# Shaping a minibinder against a Streptomycetaceae peptidase inhibitor

The starting design was a 67-residue minibinder that laid four strands across the loops and strands of its target, a peptidase inhibitor from Streptomycetaceae. Every structure, gain, loss and neutral effect described here was a computational estimate, not a measurement.

Target sequence: MRSFVRAAVTLMLTAGAVLATGAGAQAGTSDTQDTYAGCRSGYVCIYPGASWNGNRPEATYYRYGVYNLNNQIGTHRVFNNQTGGATVQLCTGYDGVGCGEKIAPWSYRDVNLTPINSIRLAP

Starting binder sequence: MVEIELKKDSKNKVKIDVQEKNKKGNYPVLFLILKDGKKSSKRKNFKGLASFKDAVKLAIKLGKKYL

The two are predicted to dock like this:
């Protein structure tokens, strides 16, 4: 004898709008990703020096892949403003050889790029 | 723009970056979090604030929650 258990999925939307949320807050906050420090959403941006350079990146990268670097001497700020959890790595070799830590979105590193010869953008 | 560090110890700290008001009227804010040696980050836009000073105060208040 087979036992048939029919689970009726009753979606109870009884968790009505507990919208006592806005009480007392005058300023809103948002997690929406957009341009930050002149770096458009979805981009990795490199800045001269350990600063935002007046919100003027000197190089920007959008597509996933490996980009060889040239003439990157001394400390630069590398900022990951990509979406979807995409990362950037700094690689000591050309063509994505010898990559270091994965830098998560909304993170930057002030790093000596002199020994860095490529970067890797990846989903 | 201003950069602030909140430090509990060598493995627990938050770096806060607060930008000037953008064209949309928001103050962009970035939190770089080190919690028990593990890196993470949060991005916020503050709106409806009267001044940059208020944005910095709010950023510090929120940043303390990440320590």
């Amino acid at each position: 004898m087979r036992s048939f258990v029919r689970a009726a999925v009753t979606l109870m939307l009884t968790a009505g709008a507990v919208l006592a949320t806005g009480a007392g807050a005058q300023a809103g906050t948002s997690d929406t990703q957009d341009t930050y420090a002149g770096c458009r959403s979805g981009y990795v941006c490199i800045y001269p020096g350990a600063s935002w350079n007046g919100n003027r990146p000197e190089a920007t990268y959008y597509r996933y892949g490996v980009y060889n670097l040239n003439n990157q001497i001394g400390t630069h700020r590398v900022f990951n403003n990509q979406t979807g959890g995409a990362t950037v790595q700094l690689c000591t070799g050309y063509d994505g050889v010898g990559c270091g830590e994965k830098i998560a979105p909304w993170s930057y590193r002030d790093v000596n790029l002199t020994p860095i010869n490529s970067i890797r953008l990846a989903p | 723009m201003v950069e602030i560090e909140l430090k509990k110890d060598s493995k627990n700290k938050v770096k806060i970056d607060v930008q000037e008001k953008n064209k949309k009227g928001n103050y962009p804010v970035l939190f770089l979090i080190l919690k028990d040696g593990k890196k993470s980050s949060k991005r916020k836009n503050f709106k409806g604030l009267a001044s940059f000073k208020d944005a910095v105060k709010l950023a510090i208040k929120l940043g303390k929650k990440y320590l």

At the center, binder residues D17, Q19, P28 and L30 gathered around target Y36, with L30 also reaching target W52, W106 and Y108. The binder's first strand met target W52 and Y108, while its fourth supplied salt bridges through K39, R43 and K44. Each trial made replacements in the best binder so far, called the parent, and was compared with it.

## The fourth strand and the surroundings of target Y36

Trial 1 replaced R with K at position 43. The arginine had formed a salt bridge with target D34, hydrogen-bonded to the backbone of D34 and T35, and rested against Y36 and W106. The replacement loosened the predicted grip and was dropped. No reliable pose emerged, but since lysine kept the charge, arginine's flat, hydrogen-bonding guanidinium group probably mattered.

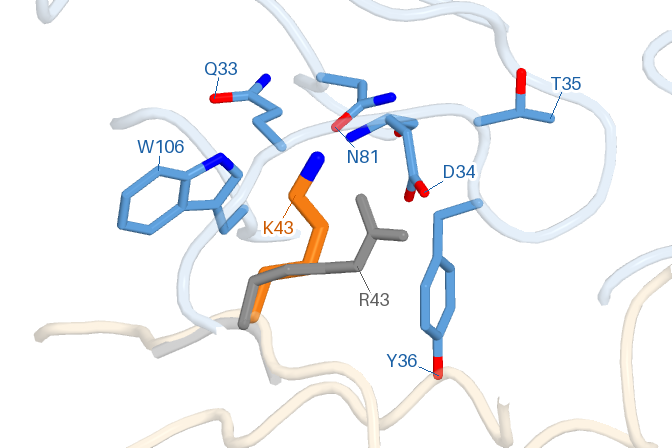
R to K at position 43, laid onto the parent's pose near target D34, Y36 and W106, with the old side chain gray, the new one orange and target residues blue. Only one of the repeated predictions is pictured each time, with dashes for its possible hydrogen bonds; the text counts only contacts that most of the models share.

Trial 2 combined K to D at position 23, a loop site without lasting target contact, and R to M at position 43, beside target D34, Y36 and W106. Predicted affinity worsened, and the parent stayed. The variant's placement was uncertain. Methionine offers packing but no salt bridge, a plausible cause, although the loop replacement may have contributed.

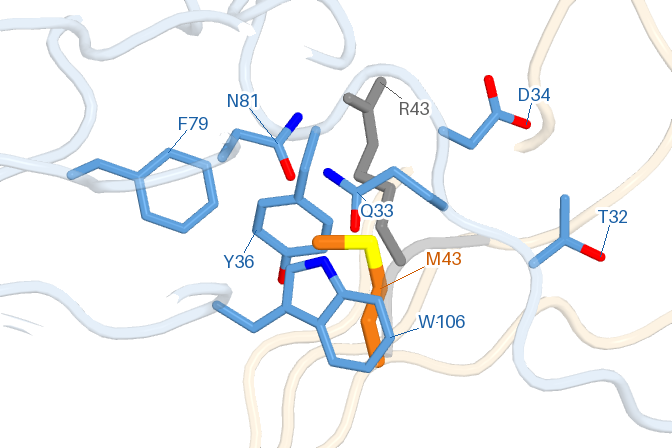
R to M at position 43, with target D34, Y36 and W106.

Trial 3 paired P to D at position 28 with F to R at position 46. The proline had leaned on target Y36, and the phenylalanine had only grazed target G28 and T29. The pair was strongly unfavorable for predicted binding and was discarded. No dependable pose resulted. Exchanging nonpolar rings for charges may have disturbed either the interface or the binder's own fold.

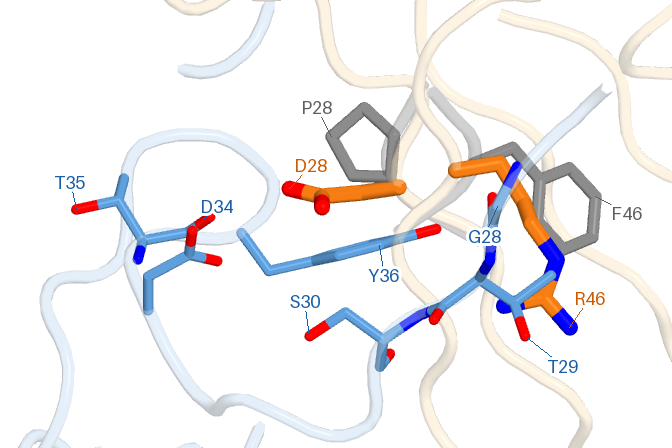
P to D at position 28 and F to R at position 46, laid onto the parent's pose near target G28, T29 and Y36.

Trial 4 made R to K at position 43 and K to A at position 44, whose original side chains had formed salt bridges with target D34 and D31, respectively. Computed affinity declined, so the parent remained. The model could not place this variant securely. Because lysine at 43 had already done harm alone, the result said little about binder K44.

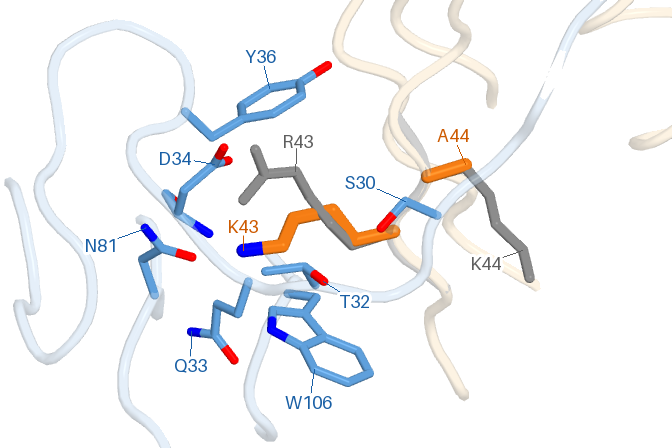
R to K at position 43 and K to A at position 44, laid onto the parent's pose near target S30, D34 and Y36.

Trial 5 introduced Q to R at position 19 and V to Q at position 29. The glutamine had lain against target Y36 and hydrogen-bonded to target N55, while the valine had just brushed Y36. Together the replacements greatly weakened the modelled grip, and neither was kept. With no trustworthy pose, disruption around the tyrosine was only a possible explanation.

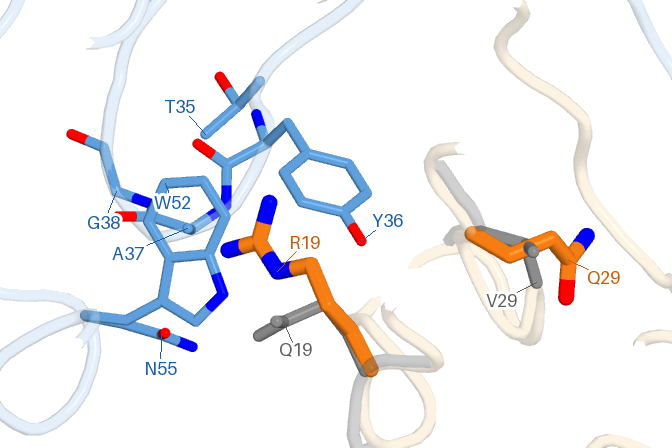
Q to R at position 19 and V to Q at position 29, laid onto the parent's pose near target Y36, W52 and N55.

Trial 6 made N to Q at position 45 and K to H at position 47. Both original residues had only skimmed the target, within the stretch from A27 to D34. Expected affinity fell, and the parent was retained. The variant had no convincing pose, and such light contacts did not explain the loss.

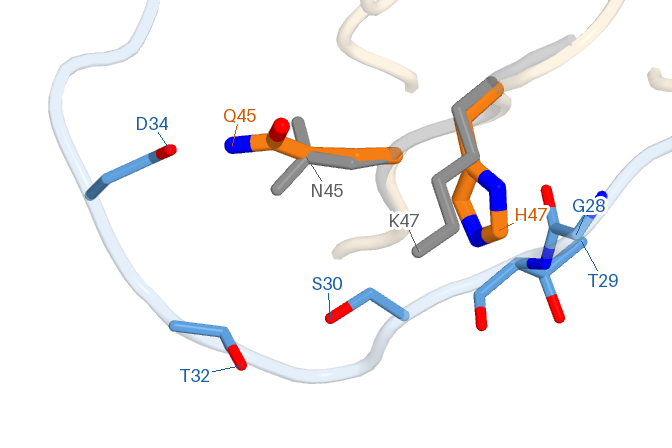
N to Q at position 45 and K to H at position 47, laid onto the parent's pose near target G28, S30 and D34.

Trial 7 joined L to M at position 30 with N to V at position 45. The leucine had nestled among target Y36, W52, W106 and Y108, whereas the asparagine had made glancing contacts around target S30. This combination was very unfavorable for computed binding and was set aside. Its pose was unresolved. Flexible methionine may have fitted the aromatic cluster less well than branched leucine, but the valine could also have been responsible.

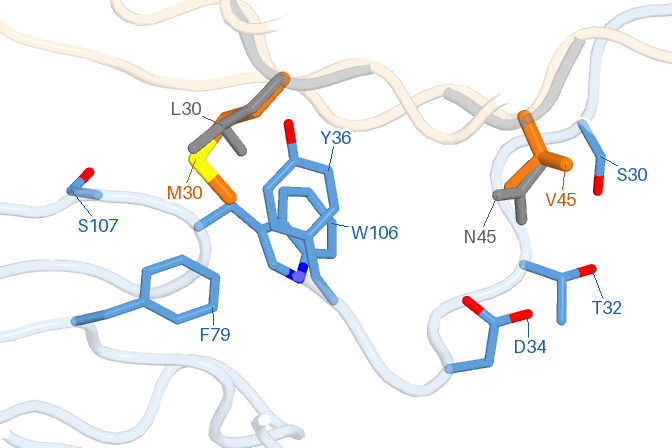
L to M at position 30 and N to V at position 45, laid onto the parent's pose near target S30, Y36 and W106.

## The rim of the interface

Trial 8 made M to Q at position 1 and K to E at position 39. The methionine had touched target W52. The lysine had formed a salt bridge with target E101 while lying near the like charge of target R109. Predicted affinity improved, and this variant became the parent.

In a shifted pose, binder Q1 still touched target W52, and binder R43 gained contact with target T32. Binder E39 now paired with target R109 and had E101 as its like-charged neighbor. R109 may have been the better partner, although neither replacement was tested alone.

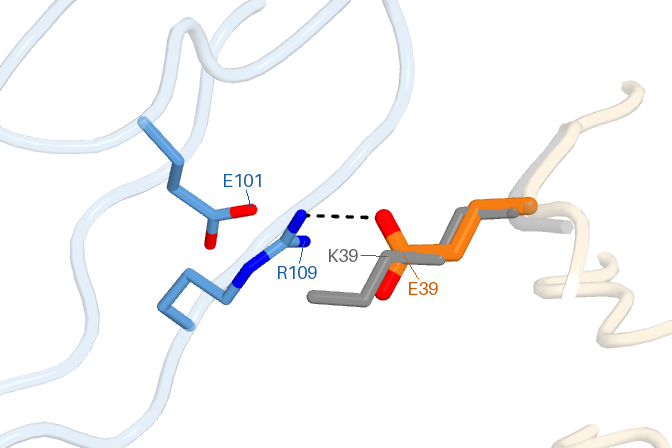
K to E at position 39 beside target E101 and R109, with the old binder laid onto the new pose.

Trial 9 introduced L to Q at position 6 and K to E at position 7, first-strand sites with no persistent target contact. Grafting them onto the parent loosened its predicted grip, so they were dropped. Binder Q6 still had no steady partner, and E7 only brushed target F4 and V5. These contacts did not account for the decline.

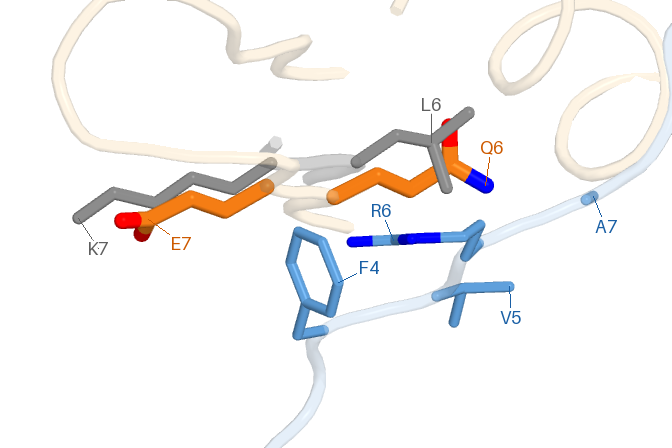
L to Q at position 6 and K to E at position 7, with target F4 and V5.

Trial 10 changed L to V at position 58, in the binder's helix, where the leucine had rested on target Q26. Computed affinity was roughly maintained, and the parent stayed. The pose shifted, the valine grazed target A20, and binder K47 lost its backbone hydrogen bond with target G28. These peripheral contacts apparently contributed little.

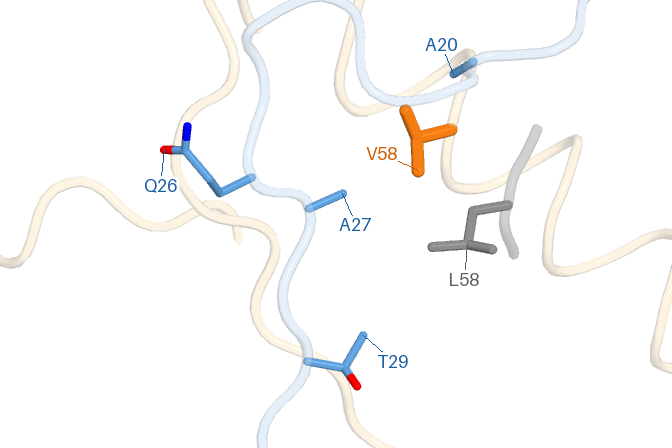
L to V at position 58, with target A20 and Q26.

Trial 11 changed E to G at position 39, where the glutamate had paired with target R109 close to E101. The replacement was highly unfavorable for predicted binding and was rejected. No credible pose was found. Lysine and glutamate had each reached an opposite charge from here, so glycine probably suffered from lacking a side chain, and its flexibility may also have weakened the strand.

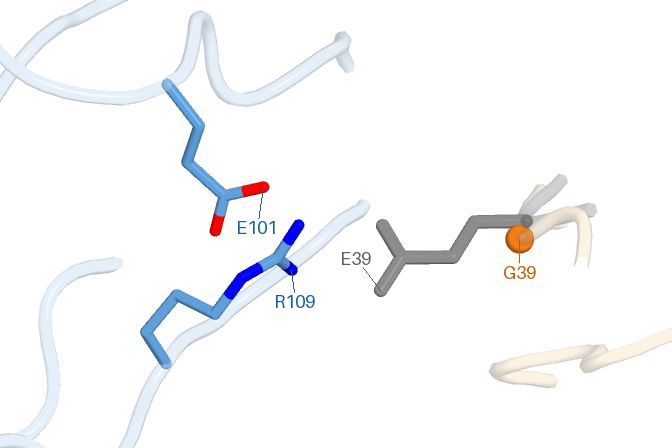
E to G at position 39, laid onto the parent's pose near target E101 and R109.

## The aromatic surface of target W52, W106 and Y108

Trial 12 combined E to Q at position 3 with L to A at position 32. In the parent, the glutamate had formed a salt bridge with target R77, and the leucine had covered target S107 and Y108. Modelled affinity declined sharply, leaving the parent in place. The binding geometry was uncertain. Loss of the charge, the packing or both was a likely cause.

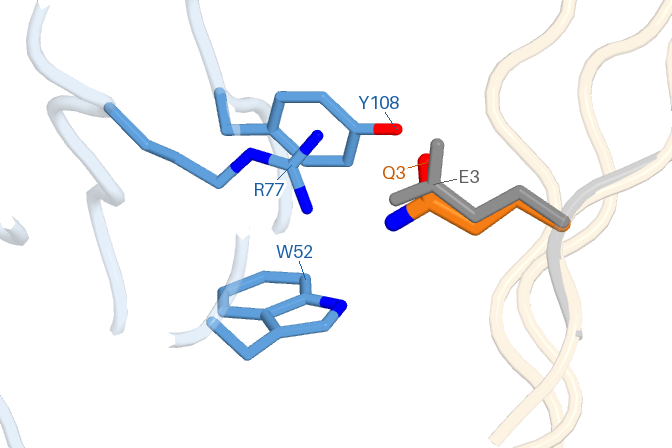
E to Q at position 3, laid onto the parent's pose near target W52, R77 and Y108.

Trial 13 made N to D at position 22, a loop site with no stable target contact, and L to Q at position 32, over target S107 and Y108. Adding them to the parent tightened its predicted grip, and both were carried forward.

Binder Q32 preserved the packing and added a hydrogen bond to the backbone of target Y108. As the pose shifted, binder E5 gained a backbone hydrogen bond with target V9, while binder L30 left target W52 and binder S41 lost its bond to target P105. Glutamine plausibly suited the site by offering both length and a polar tip, though its effect was not isolated.

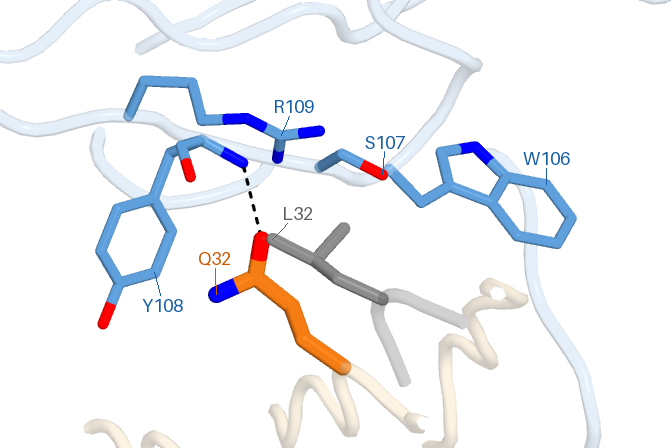
L to Q at position 32, with target S107 and Y108.

Trial 14 introduced S to F at position 41 and R to Y at position 43. The serine had hydrogen-bonded to target S107 and the backbone of W106, and the arginine had contacted target T32, D34, Y36 and W106. Expected affinity worsened greatly, and the pair was abandoned. The variant could not be placed reliably. The bulky rings may have crowded W106 while sacrificing hydrogen bonds.

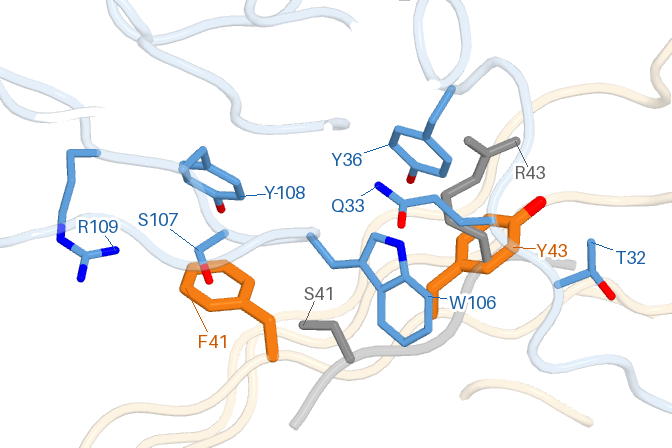
S to F at position 41 and R to Y at position 43, with target Y36, W106 and S107.

Trial 15 changed Q to F at position 1, where the glutamine had lain against target W52. This single replacement was strongly favorable for predicted binding and gave the new parent.

Binder F1 pressed against both target S51 and W52. In the adjusted pose, binder L30 reached target F79, and binder R43 traded its hydrogen bond to the backbone of target D34 for a salt bridge. The bonds from binder E5 to target V9 and from binder Q19 to target N55 disappeared. An aromatic ring probably complemented the broad tryptophan surface better than a polar amide had.

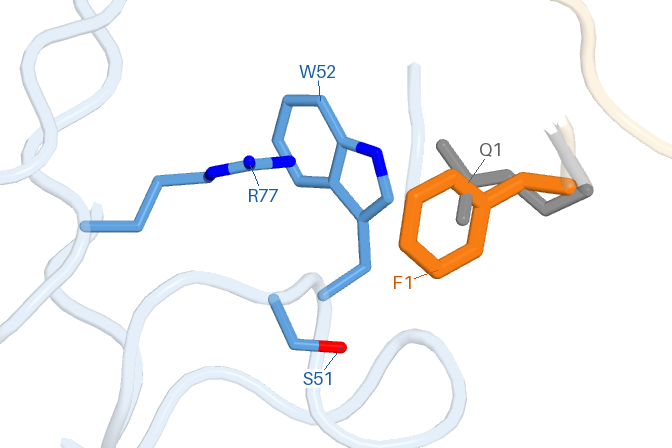
Q to F at position 1 beside target S51, W52 and R77, with the old binder laid onto the new pose.

Trial 16 paired E to Y at position 3 with R to S at position 43. The glutamate had engaged target R77 and Y108, and the arginine had contacted target T32, D34, T35, Y36 and W106. Computed affinity dropped steeply, and the parent stood. No clear pose remained. Both replacements removed a salt-bridging charge, which could explain the loss, but their shares were unknown.

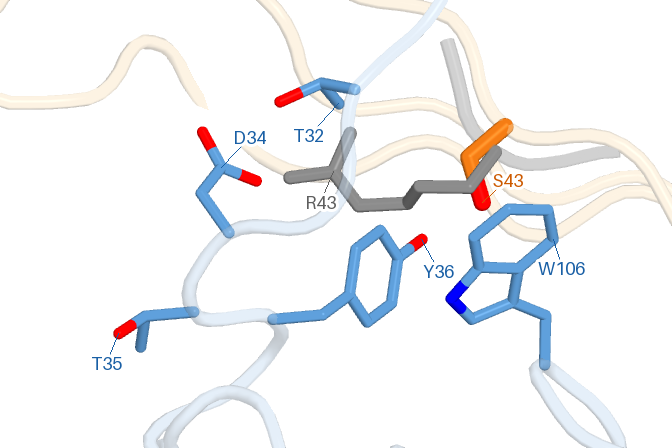
R to S at position 43, laid onto the parent's pose near target D34, Y36 and W106.

## The whole interface

The best design came from trial 15 and was predicted to bind far better than the start. It carried M to F at position 1, N to D at position 22, L to Q at position 32 and K to E at position 39.

Final binder sequence: FVEIELKKDSKNKVKIDVQEKDKKGNYPVLFQILKDGKESSKRKNFKGLASFKDAVKLAIKLGKKYL

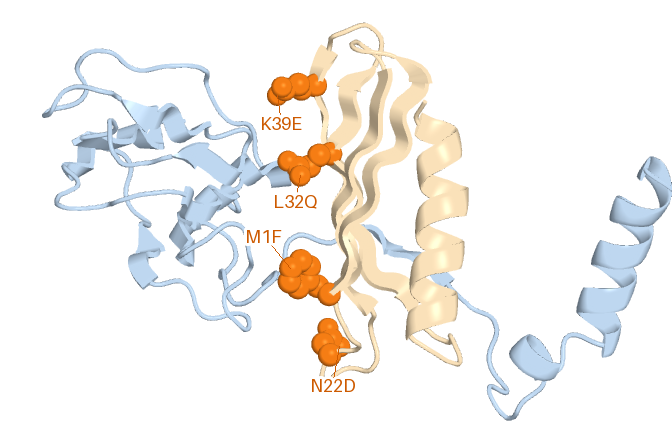
The final complex, with the target pale blue, the binder pale orange and side chains that differ from the start as orange spheres.

The predictions favored a binder that covered the target's aromatic residues and matched the charges around them. Single replacements gave the clearest evidence, supporting phenylalanine at binder position 1 against target W52, arginine at 43 among target D34, Y36 and W106, and glutamate over glycine at 39 beside target R109.

Paired replacements more tentatively supported glutamate at binder position 3 for target R77, glutamine at 32 along target Y108, leucine at 30 in the aromatic cluster, and a small polar residue at 41. Binder Q19 and P28 were best left against target Y36, where D17 also sat but went untested. The predictions argued against replacing binder R43 even with lysine, removing the side chain at 39 or, less certainly, adding new charges around target Y36.